A phenylalanine on a β-strand sits at the heart of this binding site, with an isoleucine and a valine nearby and glutamates and proline-bearing loops around them. The target is a gamma-butyrobetaine hydroxylase-like N-terminal domain-containing protein from Verrucomicrobiota.

Target sequence: MQPPVDIQLIGPFLAVRWADGREDVFPGEFLRESSPSAENMGEKDILGNTYGGDGPRQFPGVGVVGFHPVGNYALSLVFSDGHSSGIYSWSYLRSLGDSLPKAS

The starting design is a helical minibinder of 71 residues: SHEARLTAIMAGNEPAEEKYDRMLAWLRDVRADLGPRAGSSSRAAIELRKYEKVAEARRRYVERRRRLAQQ

Modelled complex:
Amino acid sequence: MQPPVDIQLIGPFLAVRWADGREDVFPGEFLRESSPSAENMGEKDILGNTYGGDGPRQFPGVGVVGFHPVGNYALSLVFSDGHSSGIYSWSYLRSLGDSLPKAS
Amino acid sequence: SHEARLTAIMAGNEPAEEKYDRMLAWLRDVRADLGPRAGSSSRAAIELRKYEKVAEARRRYVERRRRLAQQ
């Protein structure tokens, strides 16, 4: 997955413009509940059981307050609740954008 | 100014839903004020179009939550 050509914050929202011209805008709440960190998603054992994930699935009022590239493959996000351990690959961010319903 | 009002909305300690509702009112007020100039390169028009994208992103997220809650 190619890196985005632009990344910015619009208030608590993350806006990403991709090389193909598509733009995805993400609410901080959505990114926070989708955080791929072990603290948020937990870990799976060989039987597929999840351990160690954070309890709440909703994070009302949480916004993105910062971001930092990680290598050439991902973005680290900093959230207003202090969470900063999620690393979002470009392909994962793209898939999150795909999961948001299009306007009807 | 429109920019000062938006800054105050985003900086406040209100719950997210109230901030979002005030942002929607702000969008309607700015679009009405600009009229045909909403497509221009003025700073107000650029900010308007940025926050219209934010409003659309919020609508999509709310709709996704609704669909998941039906499962």

All structures and binding effects described here come from computation, and only experiments could confirm them.

The binder initially meets the site with its third helix. Its Lys50, Tyr51, Val54, Ala57 and Arg58 cover the strand surface formed by target Ile10, Phe13 and Val25, while later turns reach target Phe30, Glu33 and Pro101. Each variant edits the binder and is compared with the running best, at first the starting design.

The first variant has isoleucine in place of both Glu56, which grazes target Ala103, and Arg60, which rests against target Pro101. Predicted binding is greatly reduced. The model finds no reliable placement for the binder, perhaps because β-branched, nonpolar side chains suit this helical edge poorly.

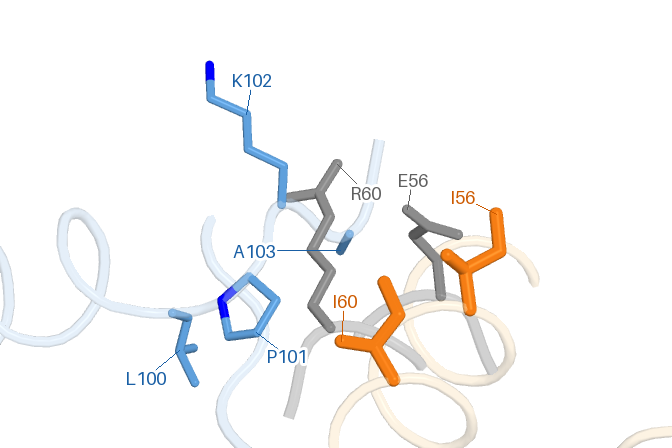
Isoleucine in place of Glu56 and Arg60, with old side chains gray, new ones orange and target Leu100, Pro101, Lys102 and Ala103 blue. Each close-up shows one of several predicted models, with close polar atoms joined by dashes; some don't hold up in repeat predictions, and the text doesn't count them.

Arginine in place of Tyr61 comes with lysine in place of Arg67. The tyrosine lies against target Pro27, Glu29, Phe30 and Glu33, hydrogen bonding to the last, while Arg67 meets target Pro101. The modelled interface deteriorates severely, leaving no dependable structure. Arginine complements the glutamates in charge but probably cannot reproduce the ring's fit, although either edit could contribute.

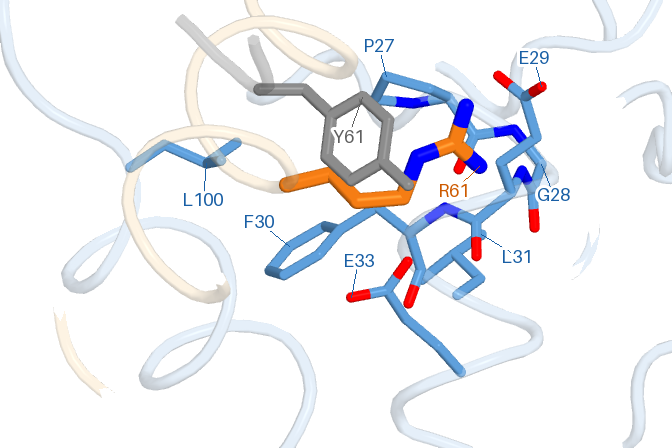
Arginine in place of Tyr61, overlaid on the earlier pose near target Pro27, Glu29, Phe30 and Glu33.

Next come phenylalanine in place of Tyr51, which touches target Ile10, and valine in place of Arg60, the neighbor of target Pro101. This variant is predicted to bind far worse, and its position is unresolved. A β-branched residue at position 60 again accompanies a loss, but its effect cannot be separated from that of the missing tyrosine hydroxyl.

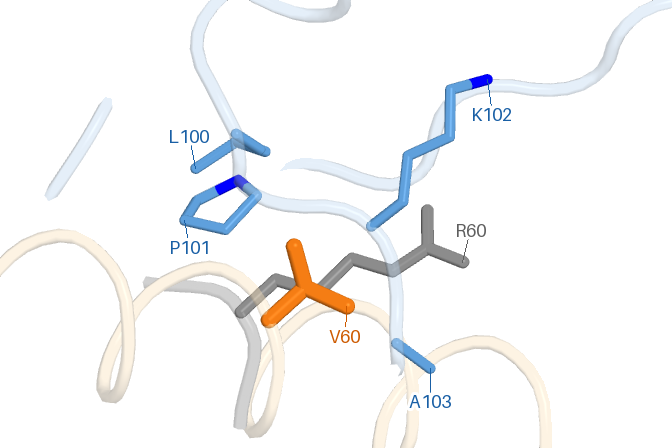
Valine in place of Arg60, overlaid on the earlier pose beside target Leu100 through Ala103.

Phenylalanine in place of Glu56, at the fringe by target Ala103, is paired with glutamate in place of Ala57, which nestles against target Phe13 and Val25. By the model, the pair is much less likely to bind. No clear arrangement emerges, plausibly because a carboxylate would have to shed water against a nonpolar surface.

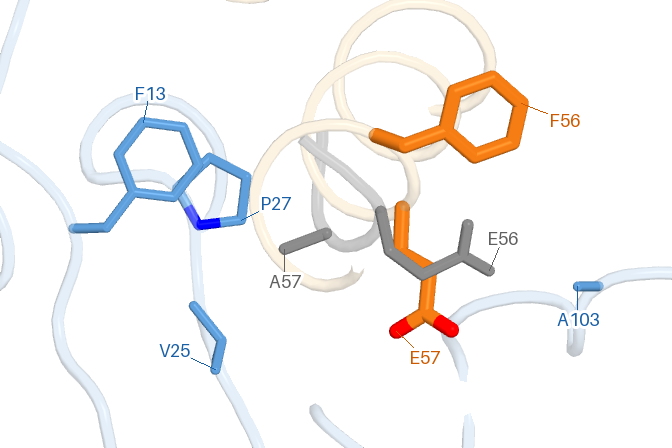
Phenylalanine in place of Glu56 and glutamate in place of Ala57, overlaid on the earlier pose near target Phe13, Val25, Pro27 and Ala103.

Another variant puts methionine in place of Val54, which contacts target Ile10 and Phe13, and tryptophan in place of Ala57, over target Phe13 and Val25. These edits are predicted to destabilize the complex greatly, and the new contacts are uncertain. Both side chains remain nonpolar, so bulk is the likely problem where the helix lies close to the strands.

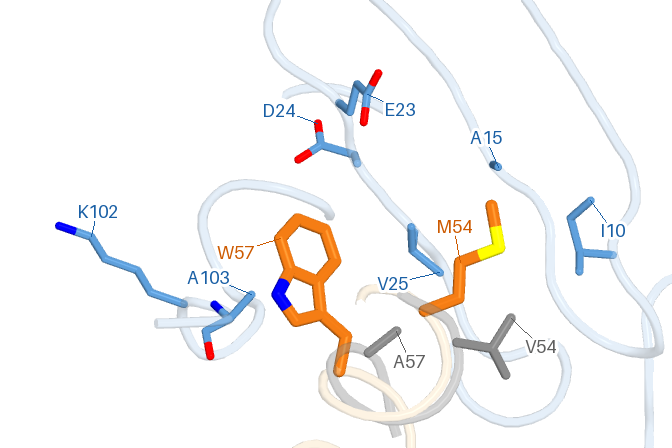
Methionine in place of Val54 and tryptophan in place of Ala57, near target Ile10, Ala15, Glu23 and Val25.

Arginine in place of Lys50 and leucine in place of Tyr51 alter neighbors that both lean on target Ile10. Predicted binding falls steeply, with no trustworthy docking geometry. Charge is kept at one position and hydrophobicity at the other, which suggests that shape matters around this isoleucine. The starting design remains the running best.

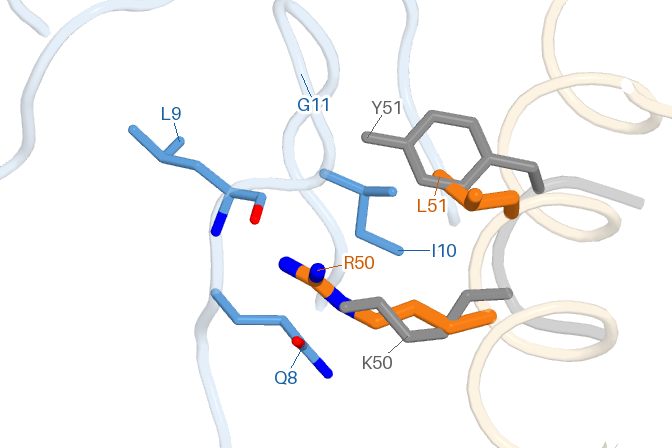
Arginine in place of Lys50 and leucine in place of Tyr51, overlaid on the earlier pose beside target Gln8 through Gly11.

Glycine in place of Ala11, a first-helix residue without a consistent target partner, accompanies tyrosine in place of Arg64, which lies on target Phe30 and Pro101. The modelled interface improves, and both edits enter the running best. Tyr64 keeps those contacts and adds target Leu100, while binder Arg65 gains a salt bridge to target Glu33 and contact with target Gln58. Gly11 has no lasting contact. An aromatic ring plausibly suits this nonpolar patch, though neither edit is tested alone.

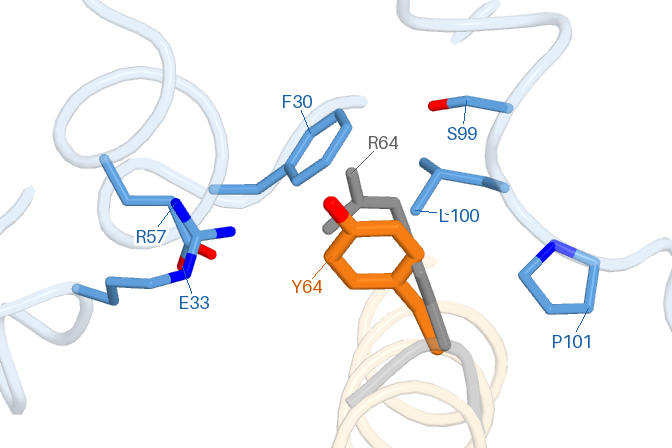
Tyrosine in place of Arg64, near target Phe30, Glu33, Leu100 and Pro101.

Arginine in place of Tyr61 now appears by itself, removing the ring that spans target Pro27, Glu29, Phe30 and Glu33. The variant is predicted to bind far worse and cannot be placed with confidence. This time the loss belongs to position 61, where a flexible cation seems unable to replace aromatic packing combined with a hydrogen bond.

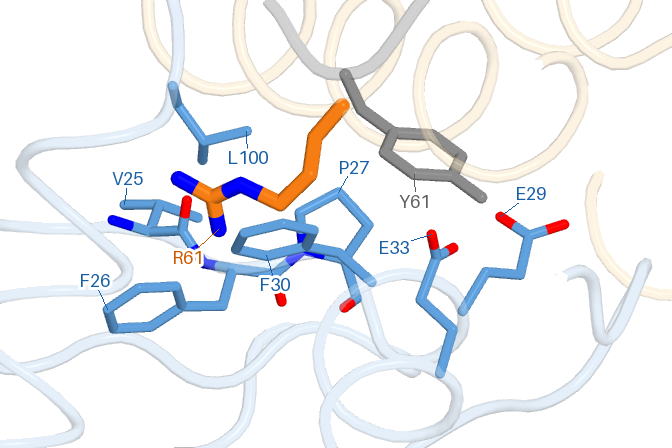
Arginine in place of Tyr61, superimposed on the earlier pose among target Pro27, Glu29, Phe30 and Glu33.

Arginine in place of Met10, which skims target Pro12, is combined with alanine in place of Arg58, which covers target Phe13 and forms a salt bridge with target Glu29. The modelled interface deteriorates sharply and loses its definition. Alanine can supply neither arginine's long hydrocarbon stem nor its charge, a likely cost, though the new charge at position 10 may also matter.

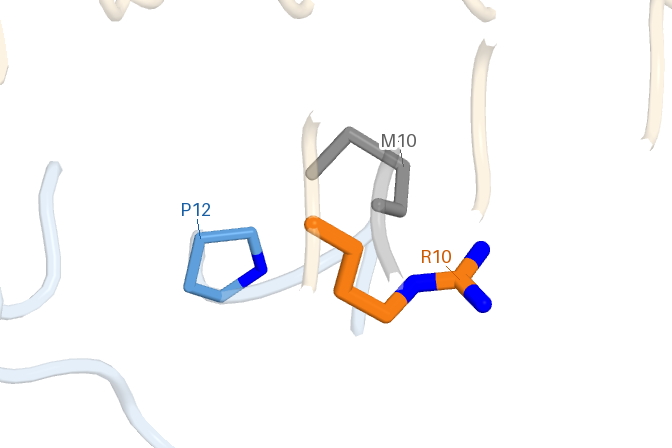
Arginine in place of Met10, overlaid on the earlier pose beside target Pro12.

The next variant has isoleucine in place of Ala16, in the second helix and just within reach of target Gly61, and glutamine in place of Arg67, against target Pro101. Predicted binding is improved, and both edits are carried forward. Ile16 settles against target Gly61, whereas Gln67 only brushes the proline. The larger nonpolar side chain may close a gap at the loop, but the gain belongs to the pair.

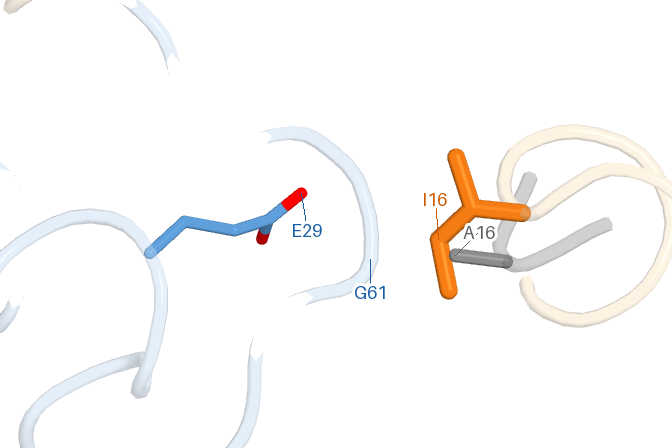
Isoleucine in place of Ala16, near target Glu29 and Gly61.

Alanine in place of Met10, lightly touching target Pro12, comes with asparagine in place of Gln70, which has no regular target contact. The result is less likely to bind, by the model. Neither new residue engages the target. Binder Ile16 leaves target Gly61, and binder Lys53 loses its packing against target Glu23 while also moving clear of the like-charged target Arg17. A small shift of the whole binder may be responsible.

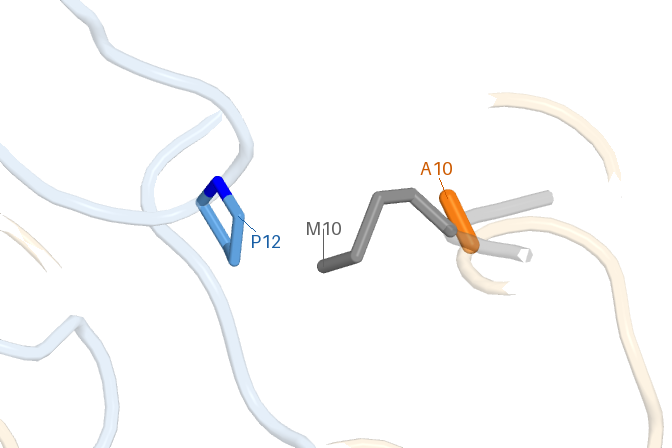
Alanine in place of Met10, beside target Pro12.

Asparagine in place of Tyr64 changes the residue covering target Phe30, Leu100 and Pro101. This single edit is predicted to destabilize the complex severely, and no credible bound structure remains. Tyrosine, and arginine before it, can stretch across the patch, whereas asparagine is probably too short and polar.

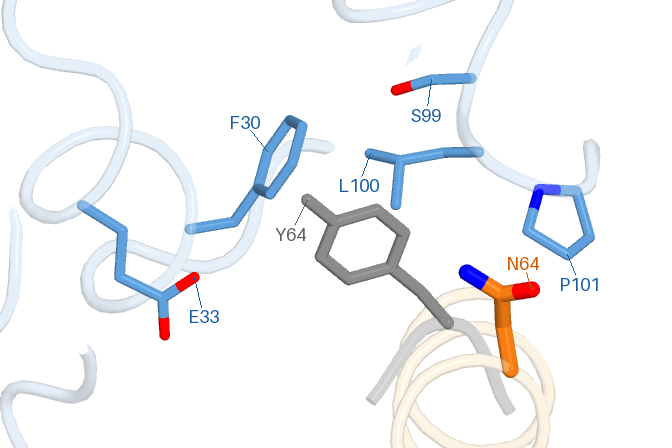
Asparagine in place of Tyr64, near target Phe30, Leu100 and Pro101.

Arginine in place of Ser42 alters a third-helix position with no persistent target contact. The variant is predicted to bind better and becomes the running best. Arg42 also stays off the target, but the first helix engages: binder Glu3 meets target Gly11 and hydrogen bonds to its backbone, and binder Leu6 reaches target Phe13. Meanwhile binder Tyr51 gives up its hydrogen bond to that backbone, Ile16 leaves target Gly61, and Lys53 moves away from target Arg17. The effect appears indirect, perhaps a change in how the helices sit.

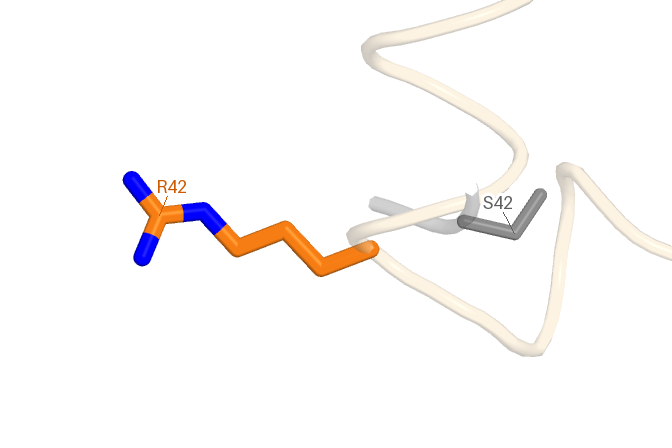
Arginine in place of Ser42, with the old binder overlaid on the new pose and no target residue near enough to draw.

Methionine in place of Trp26 edits a second-helix residue that makes no sustained contact with the target. Predicted binding is greatly reduced. Methionine makes none either, so the interface offers no explanation, though the large ring may support the binder's own fold.

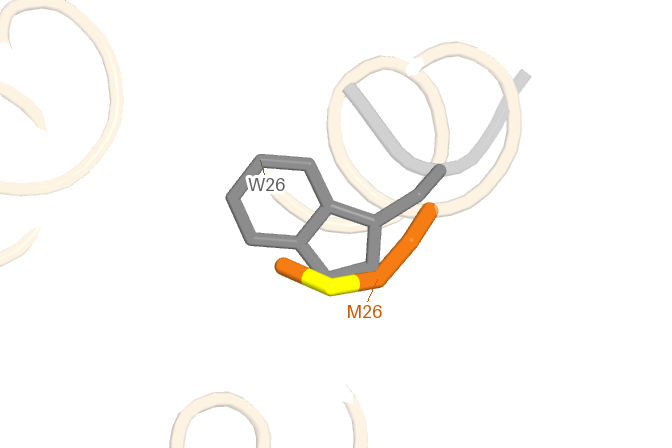
Methionine in place of Trp26, with no target residue close enough to show.

Leucine in place of Thr7, which grazes target Gly11 and Pro12, joins lysine in place of Tyr61, the ring against target Pro27, Glu29, Phe30 and Glu33. By the model, this variant is far less likely to bind, and it has no settled orientation. Leucine's share is unknown, but the result fits the earlier sign that positive charge cannot substitute for this tyrosine.

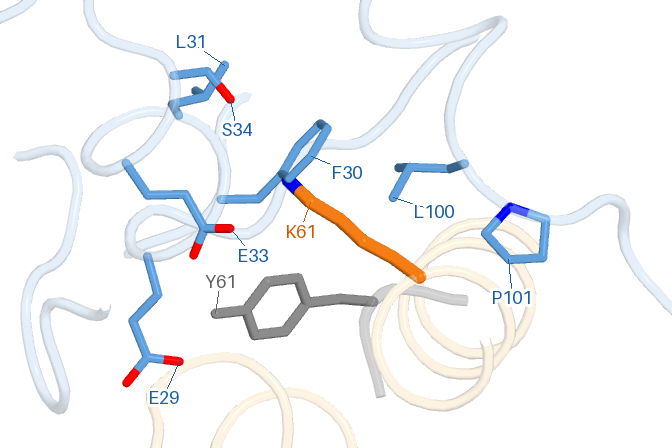
Lysine in place of Tyr61, overlaid on the earlier pose near target Glu29, Phe30 and Glu33.

Threonine in place of Ile46 changes a third-helix residue lacking a stable target partner. Predicted binding is essentially unchanged, and the edit is not kept. Threonine also stays out of the interface, which probably explains the tolerance.

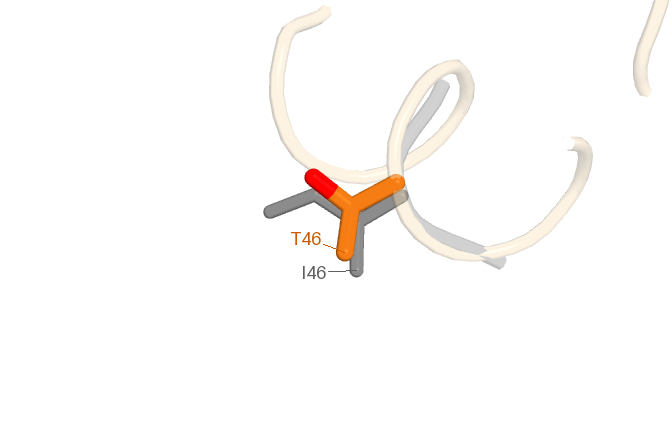
Threonine in place of Ile46, with no target residue within drawing range.

Serine in place of Gly11 adds a side chain where the binder now skims target Gly61. The modelled interface holds about level, and the running best retains glycine. Serine makes the same glancing contact, apparently too slight to matter.

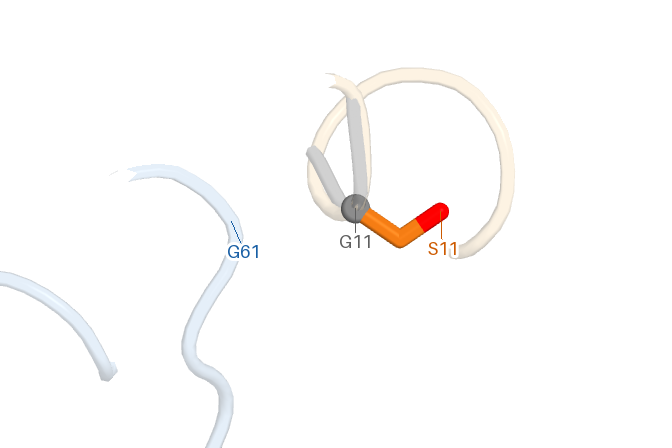
Serine in place of binder Gly11, beside target Gly61.

Alanine in place of Met10 returns alone, with the methionine now resting on target Pro12 and Phe13. The variant is predicted to bind about equally well, and methionine stays. Ala10 keeps the proline contact but loses the phenylalanine, while binder Leu6 gains target Ile10, possibly compensating. The earlier loss involving this edit may therefore reflect its companion at position 70 or the different background.

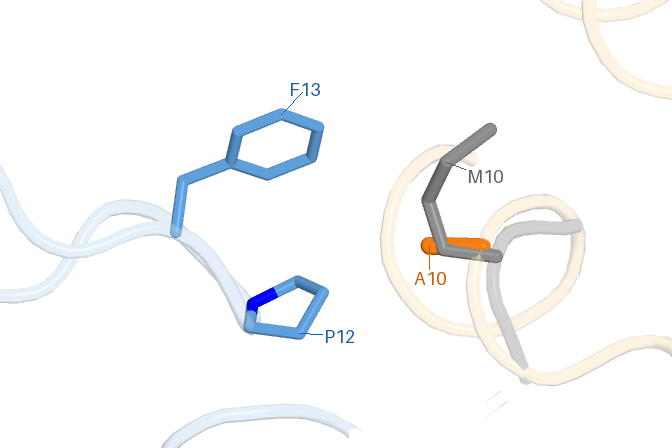
Alanine in place of Met10, near target Pro12 and Phe13.

The overall best design carries glycine in place of Ala11, isoleucine in place of Ala16, arginine in place of Ser42, tyrosine in place of Arg64 and glutamine in place of Arg67. It is predicted to bind far better than the start, with a confidently modelled interface.

Final sequence: SHEARLTAIMGGNEPIEEKYDRMLAWLRDVRADLGPRAGSSRRAAIELRKYEKVAEARRRYVEYRRQLAQQ

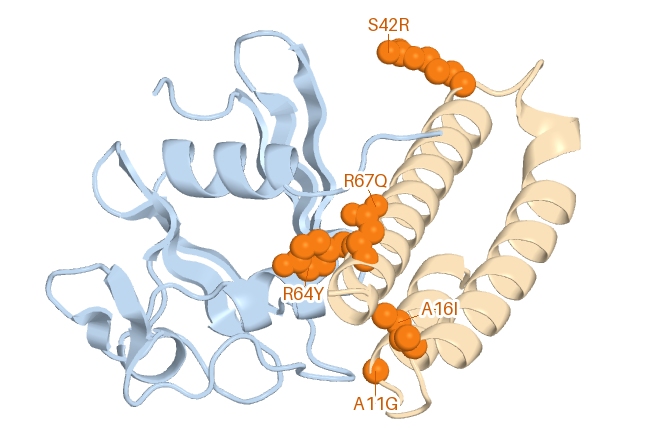
The whole final complex, with the target pale blue, the binder pale orange and side chains that differ from the start as orange spheres.

The predictions favor a helix fitted closely over target Ile10, Phe13 and Val25, with compact nonpolar residues at binder positions 54 and 57 and with Lys50 and Tyr51 alongside. They favor tyrosine at position 61, against target Pro27 and Phe30 and hydrogen bonded to target Glu33, and a large side chain, tyrosine in the best design, at position 64 over target Phe30, Leu100 and Pro101. Salt bridges border this surface: binder Lys53 pairs with target Glu23, Lys19 and Arg58 with target Glu29, and Arg65 with target Glu33. Binder Glu3, Leu6 and Met10 extend the interface along target Ile10 through Phe13, and position 10 tolerates alanine in this setting.

The clearest things to avoid, by the model, are a cation at position 61, a short polar residue at 64 and loss of Trp26, even though it lies outside the interface. Paired edits also argue, less conclusively, against bulk at 54 and 57, negative charge at 57, β-branching at 60, shortening Arg58 and reshaping the side chains around target Ile10.